Biochemist: How does a small protein grip a surface rich in lysines and small polar side chains, which water already solvates well? The target is a DUF6998 domain-containing protein from Gammaproteobacteria, and the starting design is an 84-residue helical minibinder.

Target: MSNVKQIPEKIRKLYDIVNELEAMFPGRHFTPDGHLVGSIGEVLAEYHYGLELFQASVEIHDGKSPCGKLVQVKATQSKSIGLRSEPEHLLVLKILPSGSSEMIYNGPGKIAWAHAGKMQKNGQRALSVTKMRGLMLEIETKHQLPMVAV

Starting design: GPLRQFPSAEASEAYAREITRRFLREYAAARASGELAPSLLALEDFLIDFLWELGDLSAAYRDDFFDVIMPAVDRFNRENGLPQ

Modelled complex:
Amino acid sequence: MSNVKQIPEKIRKLYDIVNELEAMFPGRHFTPDGHLVGSIGEVLAEYHYGLELFQASVEIHDGKSPCGKLVQVKATQSKSIGLRSEPEHLLVLKILPSGSSEMIYNGPGKIAWAHAGKMQKNGQRALSVTKMRGLMLEIETKHQLPMVAV
Amino acid sequence: GPLRQFPSAEASEAYAREITRRFLREYAAARASGELAPSLLALEDFLIDFLWELGDLSAAYRDDFFDVIMPAVDRFNRENGLPQ
């Protein structure tokens, strides 16, 4: 089976182990974070939206859509994300406890950037899932990345 | 920088109590000055920025503390007659 077709099953298995560890050690989080959750989000975005992923981290954007848009992918398991800059297109995926994903925002980066919070000392502006869901209601279909068949 | 770790549920709960007191102080001041609008969306944005400003927290801990602080804000508002 191709690498892309295996992505959902591999991520599910990872989250099965995370959930087992969290059950064994109540009050400790084993939730993927940092570059790991970023990589999970990028490969799930490739699976669902057909992105051509760039080589590691020399760009604001993580890849390019089949229609040619430059895309920054953000993965979150929580109530917010951080943005370091204004992307051309922003795709935000919420990673569920099963390792599957929910699309939170799929639209112009300009709109998301305009609604993000203050610049924090870590170089990021916070943007809540609640706010992104609201913004997403106003994004016209022509400005969204279509999902692809795998 | 390295992410903050808590060695036990008790440690994270103690930290949550500490930052809840800090947040309620800032929240009360922002409401009194008019800096913060009396809406749920404004409150959530304010709390999210507060948690991000603490630094060193994983997304999972930020969520844990969000879920502790929001009920505390609701109680504070009721006890102080603050609309939302």

Structural biologist: It has to repay the cost of displacing that water with well-placed charges, hydrogen bonds and close packing. Every structure and binding verdict here is predicted from a model, not measured. Replaced residues are always the binder's, and the partners they touch are the target's.

Biochemist: Take P7→V/E44→H/E53→S/Y61→I. P7 grazes R28, E44 hydrogen-bonds to T130, E53 forms a salt bridge with K118, and Y61 rests against H29. Is predicted binding enhanced?

Structural biologist: No, greatly diminished, with no reliable placement on the target. Losing carboxylates at a lysine-rich site could explain it, but no replacement is tested alone.

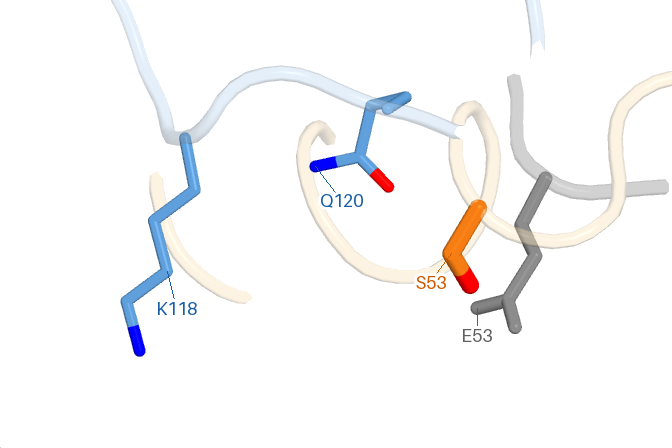
E53→S near target K118 and Q120, with the old side chain gray, the new one orange and target residues blue. In every panel, a dashed line is a polar contact in that particular model; the discussion ignores those that don't recur across predictions.

Biochemist: I48 lies against the strand residues S80 and S128, while S58, in a loop, brushes D33. How should I48→Y/S58→A rank against the running best, still the starting design?

Structural biologist: Far below it in predicted binding, and the docking is uncertain. Tyrosine may be too bulky for that spot.

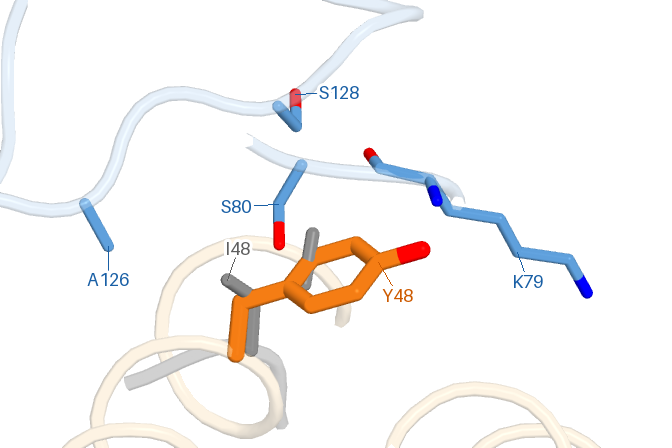
I48→Y with target K79, S80, A126 and S128.

Biochemist: S12 and R22 make no lasting contact. In helix 3, A59 has a backbone hydrogen bond with D33, and F66 leans on K79. Would S12→T/R22→Q/A59→D/F66→H help or hurt?

Structural biologist: Help, the model says, so this becomes the running best. H66 still leans on K79, and T12 and Q22 stay uninvolved. D59 packs against S78 but brings a like charge near D33, so the contacts don't clearly explain the gain.

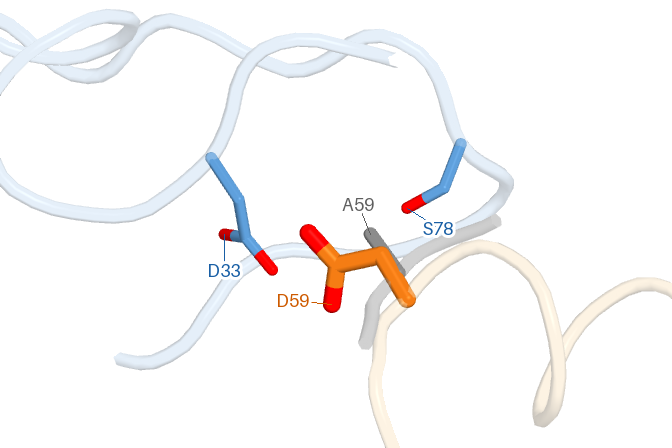
A59→D with target D33 and S78.

Biochemist: L41 sits against K131, E44 bonds to T130, D49 has a backbone hydrogen bond with Q120, and D67 pairs with K79. Is L41→I/E44→L/D49→I/D67→P a stronger or weaker binder?

Structural biologist: Much weaker in the prediction, with no convincing complex. The acids' polar interactions are probably missed, and proline may distort helix 3.

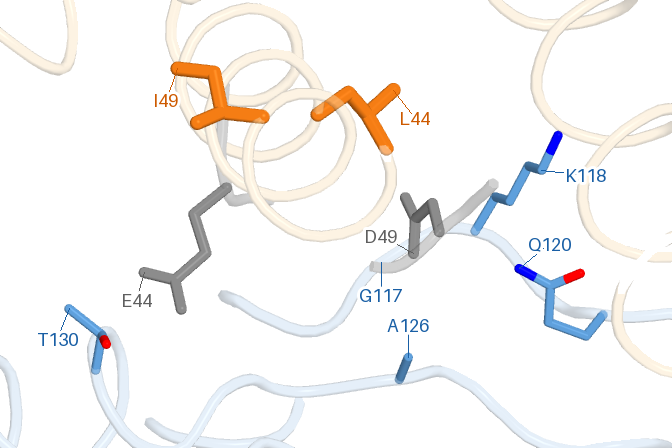
D49→I and E44→L laid onto the earlier pose, with target G117, K118, Q120, A126 and T130.

Biochemist: Would ordering D49→E/D67→Y give me a better binder? Those are the residues bonded to Q120 and K79.

Structural biologist: No, a far worse one is expected, and it finds no dependable pose. Tyrosine cannot keep the salt bridge to K79, although the longer acid at 49 may also matter.

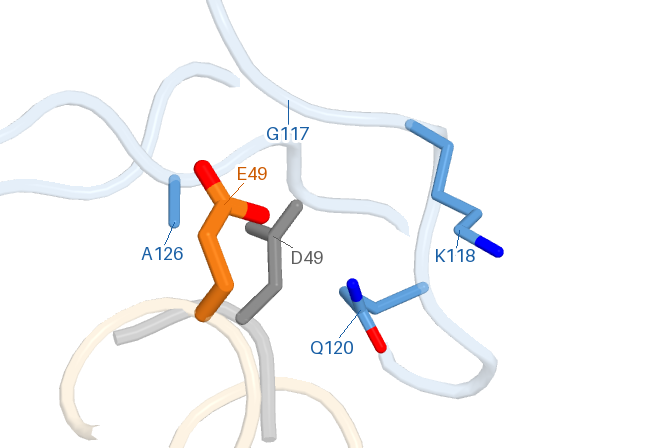
D49→E with target G117, K118, Q120 and A126.

Biochemist: E44 bonds to T130, and A60 nestles against the target's loop residue H29. Does E44→Y/A60→Y enhance binding?

Structural biologist: No, predicted binding falls sharply, and the arrangement is unresolved. Either ring could crowd its partner.

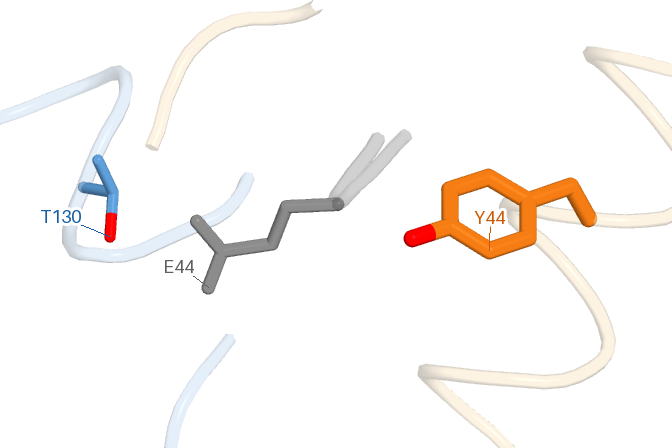
E44→Y laid onto the earlier pose, with target T130.

Biochemist: Where does I48→F/A60→S rank, given that I48 covers S80 and S128 and A60 meets H29?

Structural biologist: Below the running best in the model. F48 keeps both serines and also reaches K79, while S60 still meets H29. Wider contact need not mean better fit: the ring may sit awkwardly, or the new hydroxyl may be costly to bury.

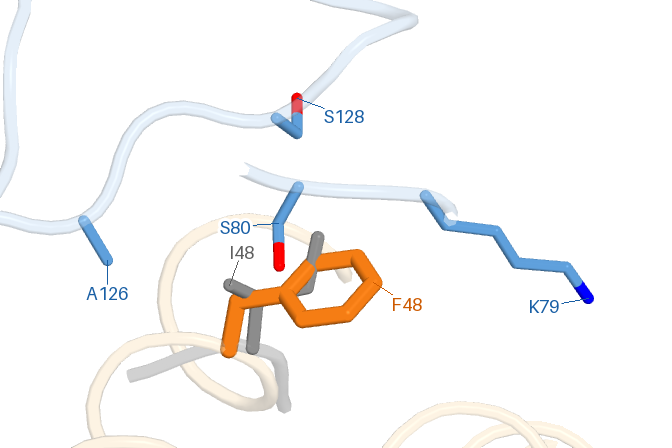
I48→F with target K79, S80, A126 and S128.

Biochemist: D63 packs against S78 and K79 and hydrogen-bonds to the K79 backbone. H66 also touches K79. Would D63→L/H66→W help or hurt?

Structural biologist: Hurt badly, by prediction, leaving no trustworthy pose. Leucine's side chain cannot accept a hydrogen bond, and tryptophan may overfill the space beside K79.

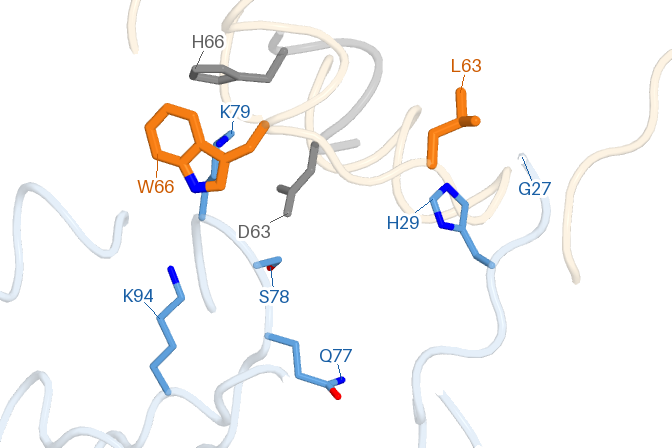
D63→L and H66→W laid onto the earlier pose, with target G27, H29, Q77, S78, K79 and K94.

Biochemist: D49 has its backbone bond with Q120, and V73 has no regular partner. Would you call D49→N/V73→A stronger or weaker?

Structural biologist: Stronger, as computed, and it becomes the running best. N49 only skims G117, K118, Q120 and A126, and A73 stays off the target. A neutral amide may be easier to desolvate than aspartate, but the contacts show no clear gain, and V73→A could contribute.

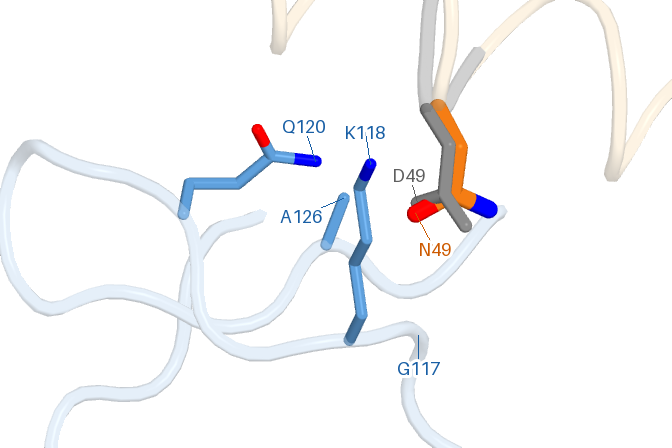
D49→N with target G117, K118, Q120 and A126.

Biochemist: E53 pairs with K118 and now has a backbone bond with Q120. A60 touches H29, D64 hydrogen-bonds to it, and D67 pairs with K79. Should I order E53→Y/A60→R/D64→N/D67→N for better binding?

Structural biologist: No, it is predicted to be far worse, without a settled pose. Removing acids and adding arginine probably undoes the charge match with the target's lysines.

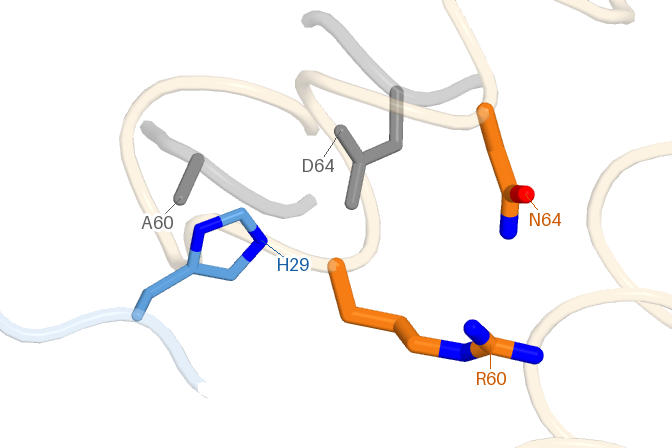
A60→R and D64→N laid onto the earlier pose, with target H29.

Biochemist: A37 sits in a loop without steady contact, and N49 skims the target around Q120. Is binding enhanced by A37→P/N49→D?

Structural biologist: No, it is heavily diminished in the model, which cannot place the binder reliably. Earlier designs dock with aspartate at 49, so the reversal alone seems insufficient. Proline may reshape the loop leading into helix 2.

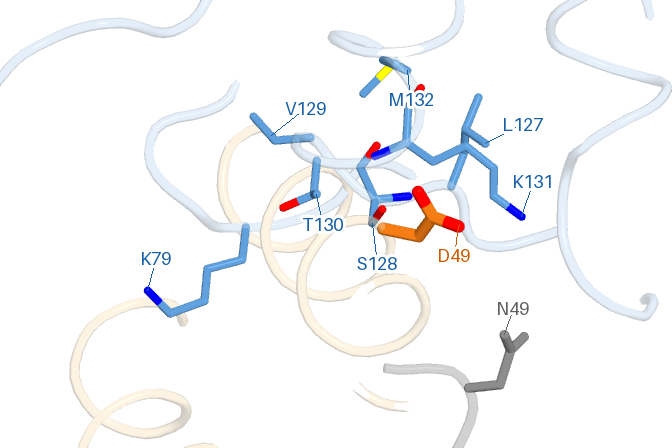
N49→D laid onto the earlier pose, with target K79 and L127 through M132.

Biochemist: D45 forms a salt bridge with K131, and I48 rests on S80 and S128. How does D45→F/I48→M rank?

Structural biologist: Far below the running best, by prediction, with the docking in doubt. Phenylalanine forfeits the charge pair, and flexible methionine may fit less snugly than isoleucine.

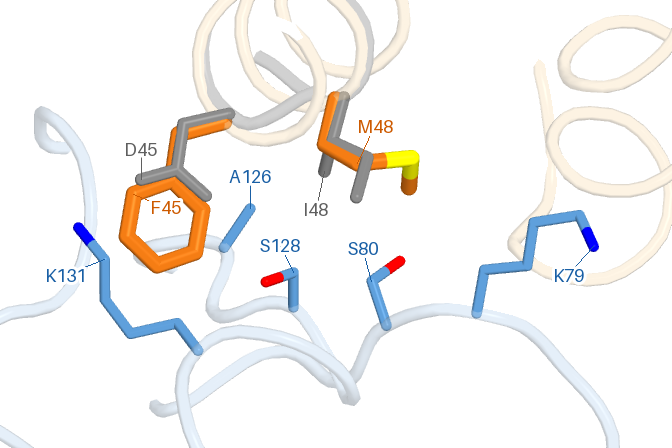
D45→F and I48→M laid onto the earlier pose, with target K79, S80, A126, S128 and K131.

Biochemist: L41 lies along K131, while E53 engages K118 and Q120. Does L41→M/E53→Y help or hurt?

Structural biologist: It is expected to hurt greatly, and no clear pose emerges. Methionine is a mild change, so I suspect the lost salt bridge to K118.

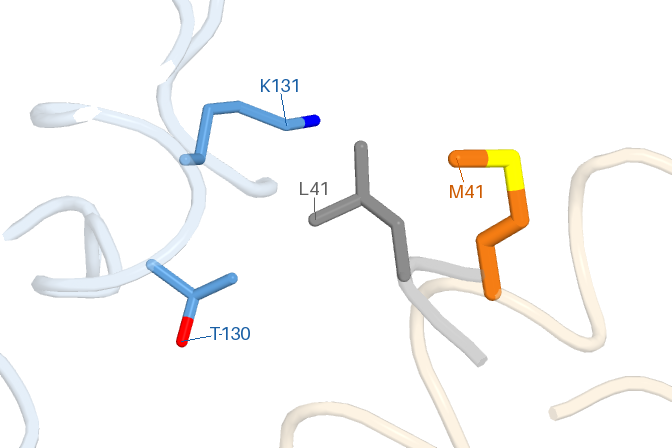
L41→M laid onto the earlier pose, with target T130 and K131.

Biochemist: L41 meets K131, E53 holds K118 and Q120, A60 touches H29, and D63 holds S78 and K79. Is L41→N/E53→K/A60→H/D63→E stronger or weaker?

Structural biologist: Much weaker, as modelled. The binder shifts, and none of the new residues keeps a stable contact. Repulsion between binder K53 and target K118 is one plausible cause.

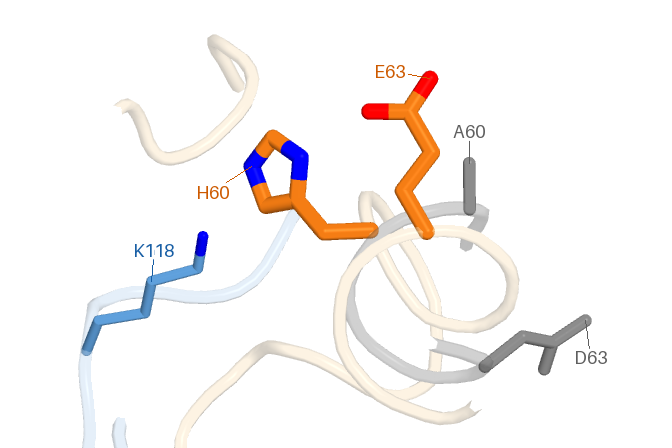
D63→E and A60→H, with the old binder laid onto the new pose and target K118 drawn.

Biochemist: R25 and G55 have no steady partners, N49 brushes the Q120 region, and H66 leans on K79. Would ordering R25→A/N49→D/G55→A/H66→F get me a better binder?

Structural biologist: No, the prediction is far worse, with no credible complex. D49 and F66 both occur in the starting design, which docks, so contacts explain little. R25→A or G55→A may disturb the binder's own fold.

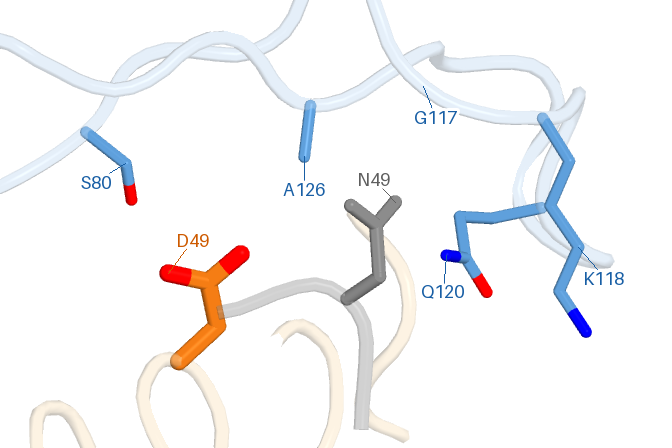
N49→D laid onto the earlier pose, with target S80, G117, K118, Q120 and A126.

Biochemist: Along helix 2, L41 and D45 engage K131, E44 bonds to T130, and I48 covers S80 and S128. Does L41→T/E44→Y/D45→F/I48→E enhance binding?

Structural biologist: No, computed binding drops steeply and the pose is undefined. The changes probably strip polar pairings while burying a charge where isoleucine packs.

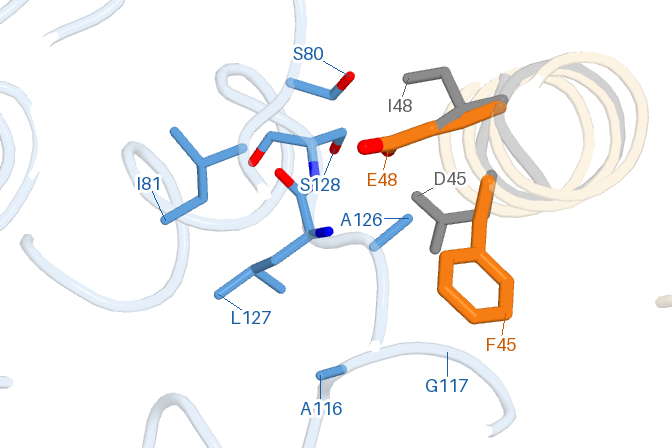
D45→F and I48→E laid onto the earlier pose, with target S80, I81, A116, G117, A126, L127 and S128.

Biochemist: Which design is best overall?

Structural biologist: The one carrying S12→T/R22→Q/D49→N/A59→D/F66→H/V73→A. It is predicted to bind far better than the start, with a confidently modelled interface.

Final design: GPLRQFPSAEATEAYAREITRQFLREYAAARASGELAPSLLALEDFLINFLWELGDLSDAYRDDFHDVIMPAADRFNRENGLPQ

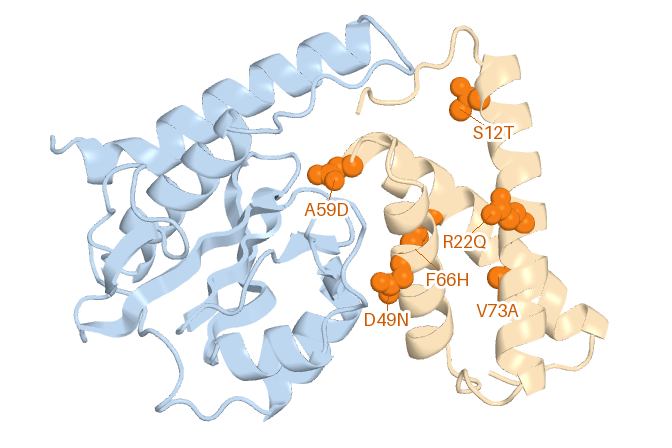
The final complex, with the target pale blue, the binder pale orange and side chains that differ from the start as orange spheres.

Biochemist: So what does this target want from a binder?

Structural biologist: The predictions favor a packed center surrounded by acids. On binder helix 2, I48 covers target S80 and S128. W52, never varied, hydrogen-bonds to S80 and lies across I81, G82, Q120, Q124 and A126. Binder D45, E53 and D67 pair with target K131, K118 and K79, while E44, D63 and D64 hydrogen-bond to T130, the K79 backbone and H29. Binder L41 packs against K131, and the small A60 against H29.

The favored design also has neutral asparagine at 49, aspartate at 59 and histidine at 66, though no replacement earns credit alone. The predictions argue against removing or reversing the lysine-facing acids, putting rings at 48 or bulk at 60, and introducing proline in or just before the binding helices.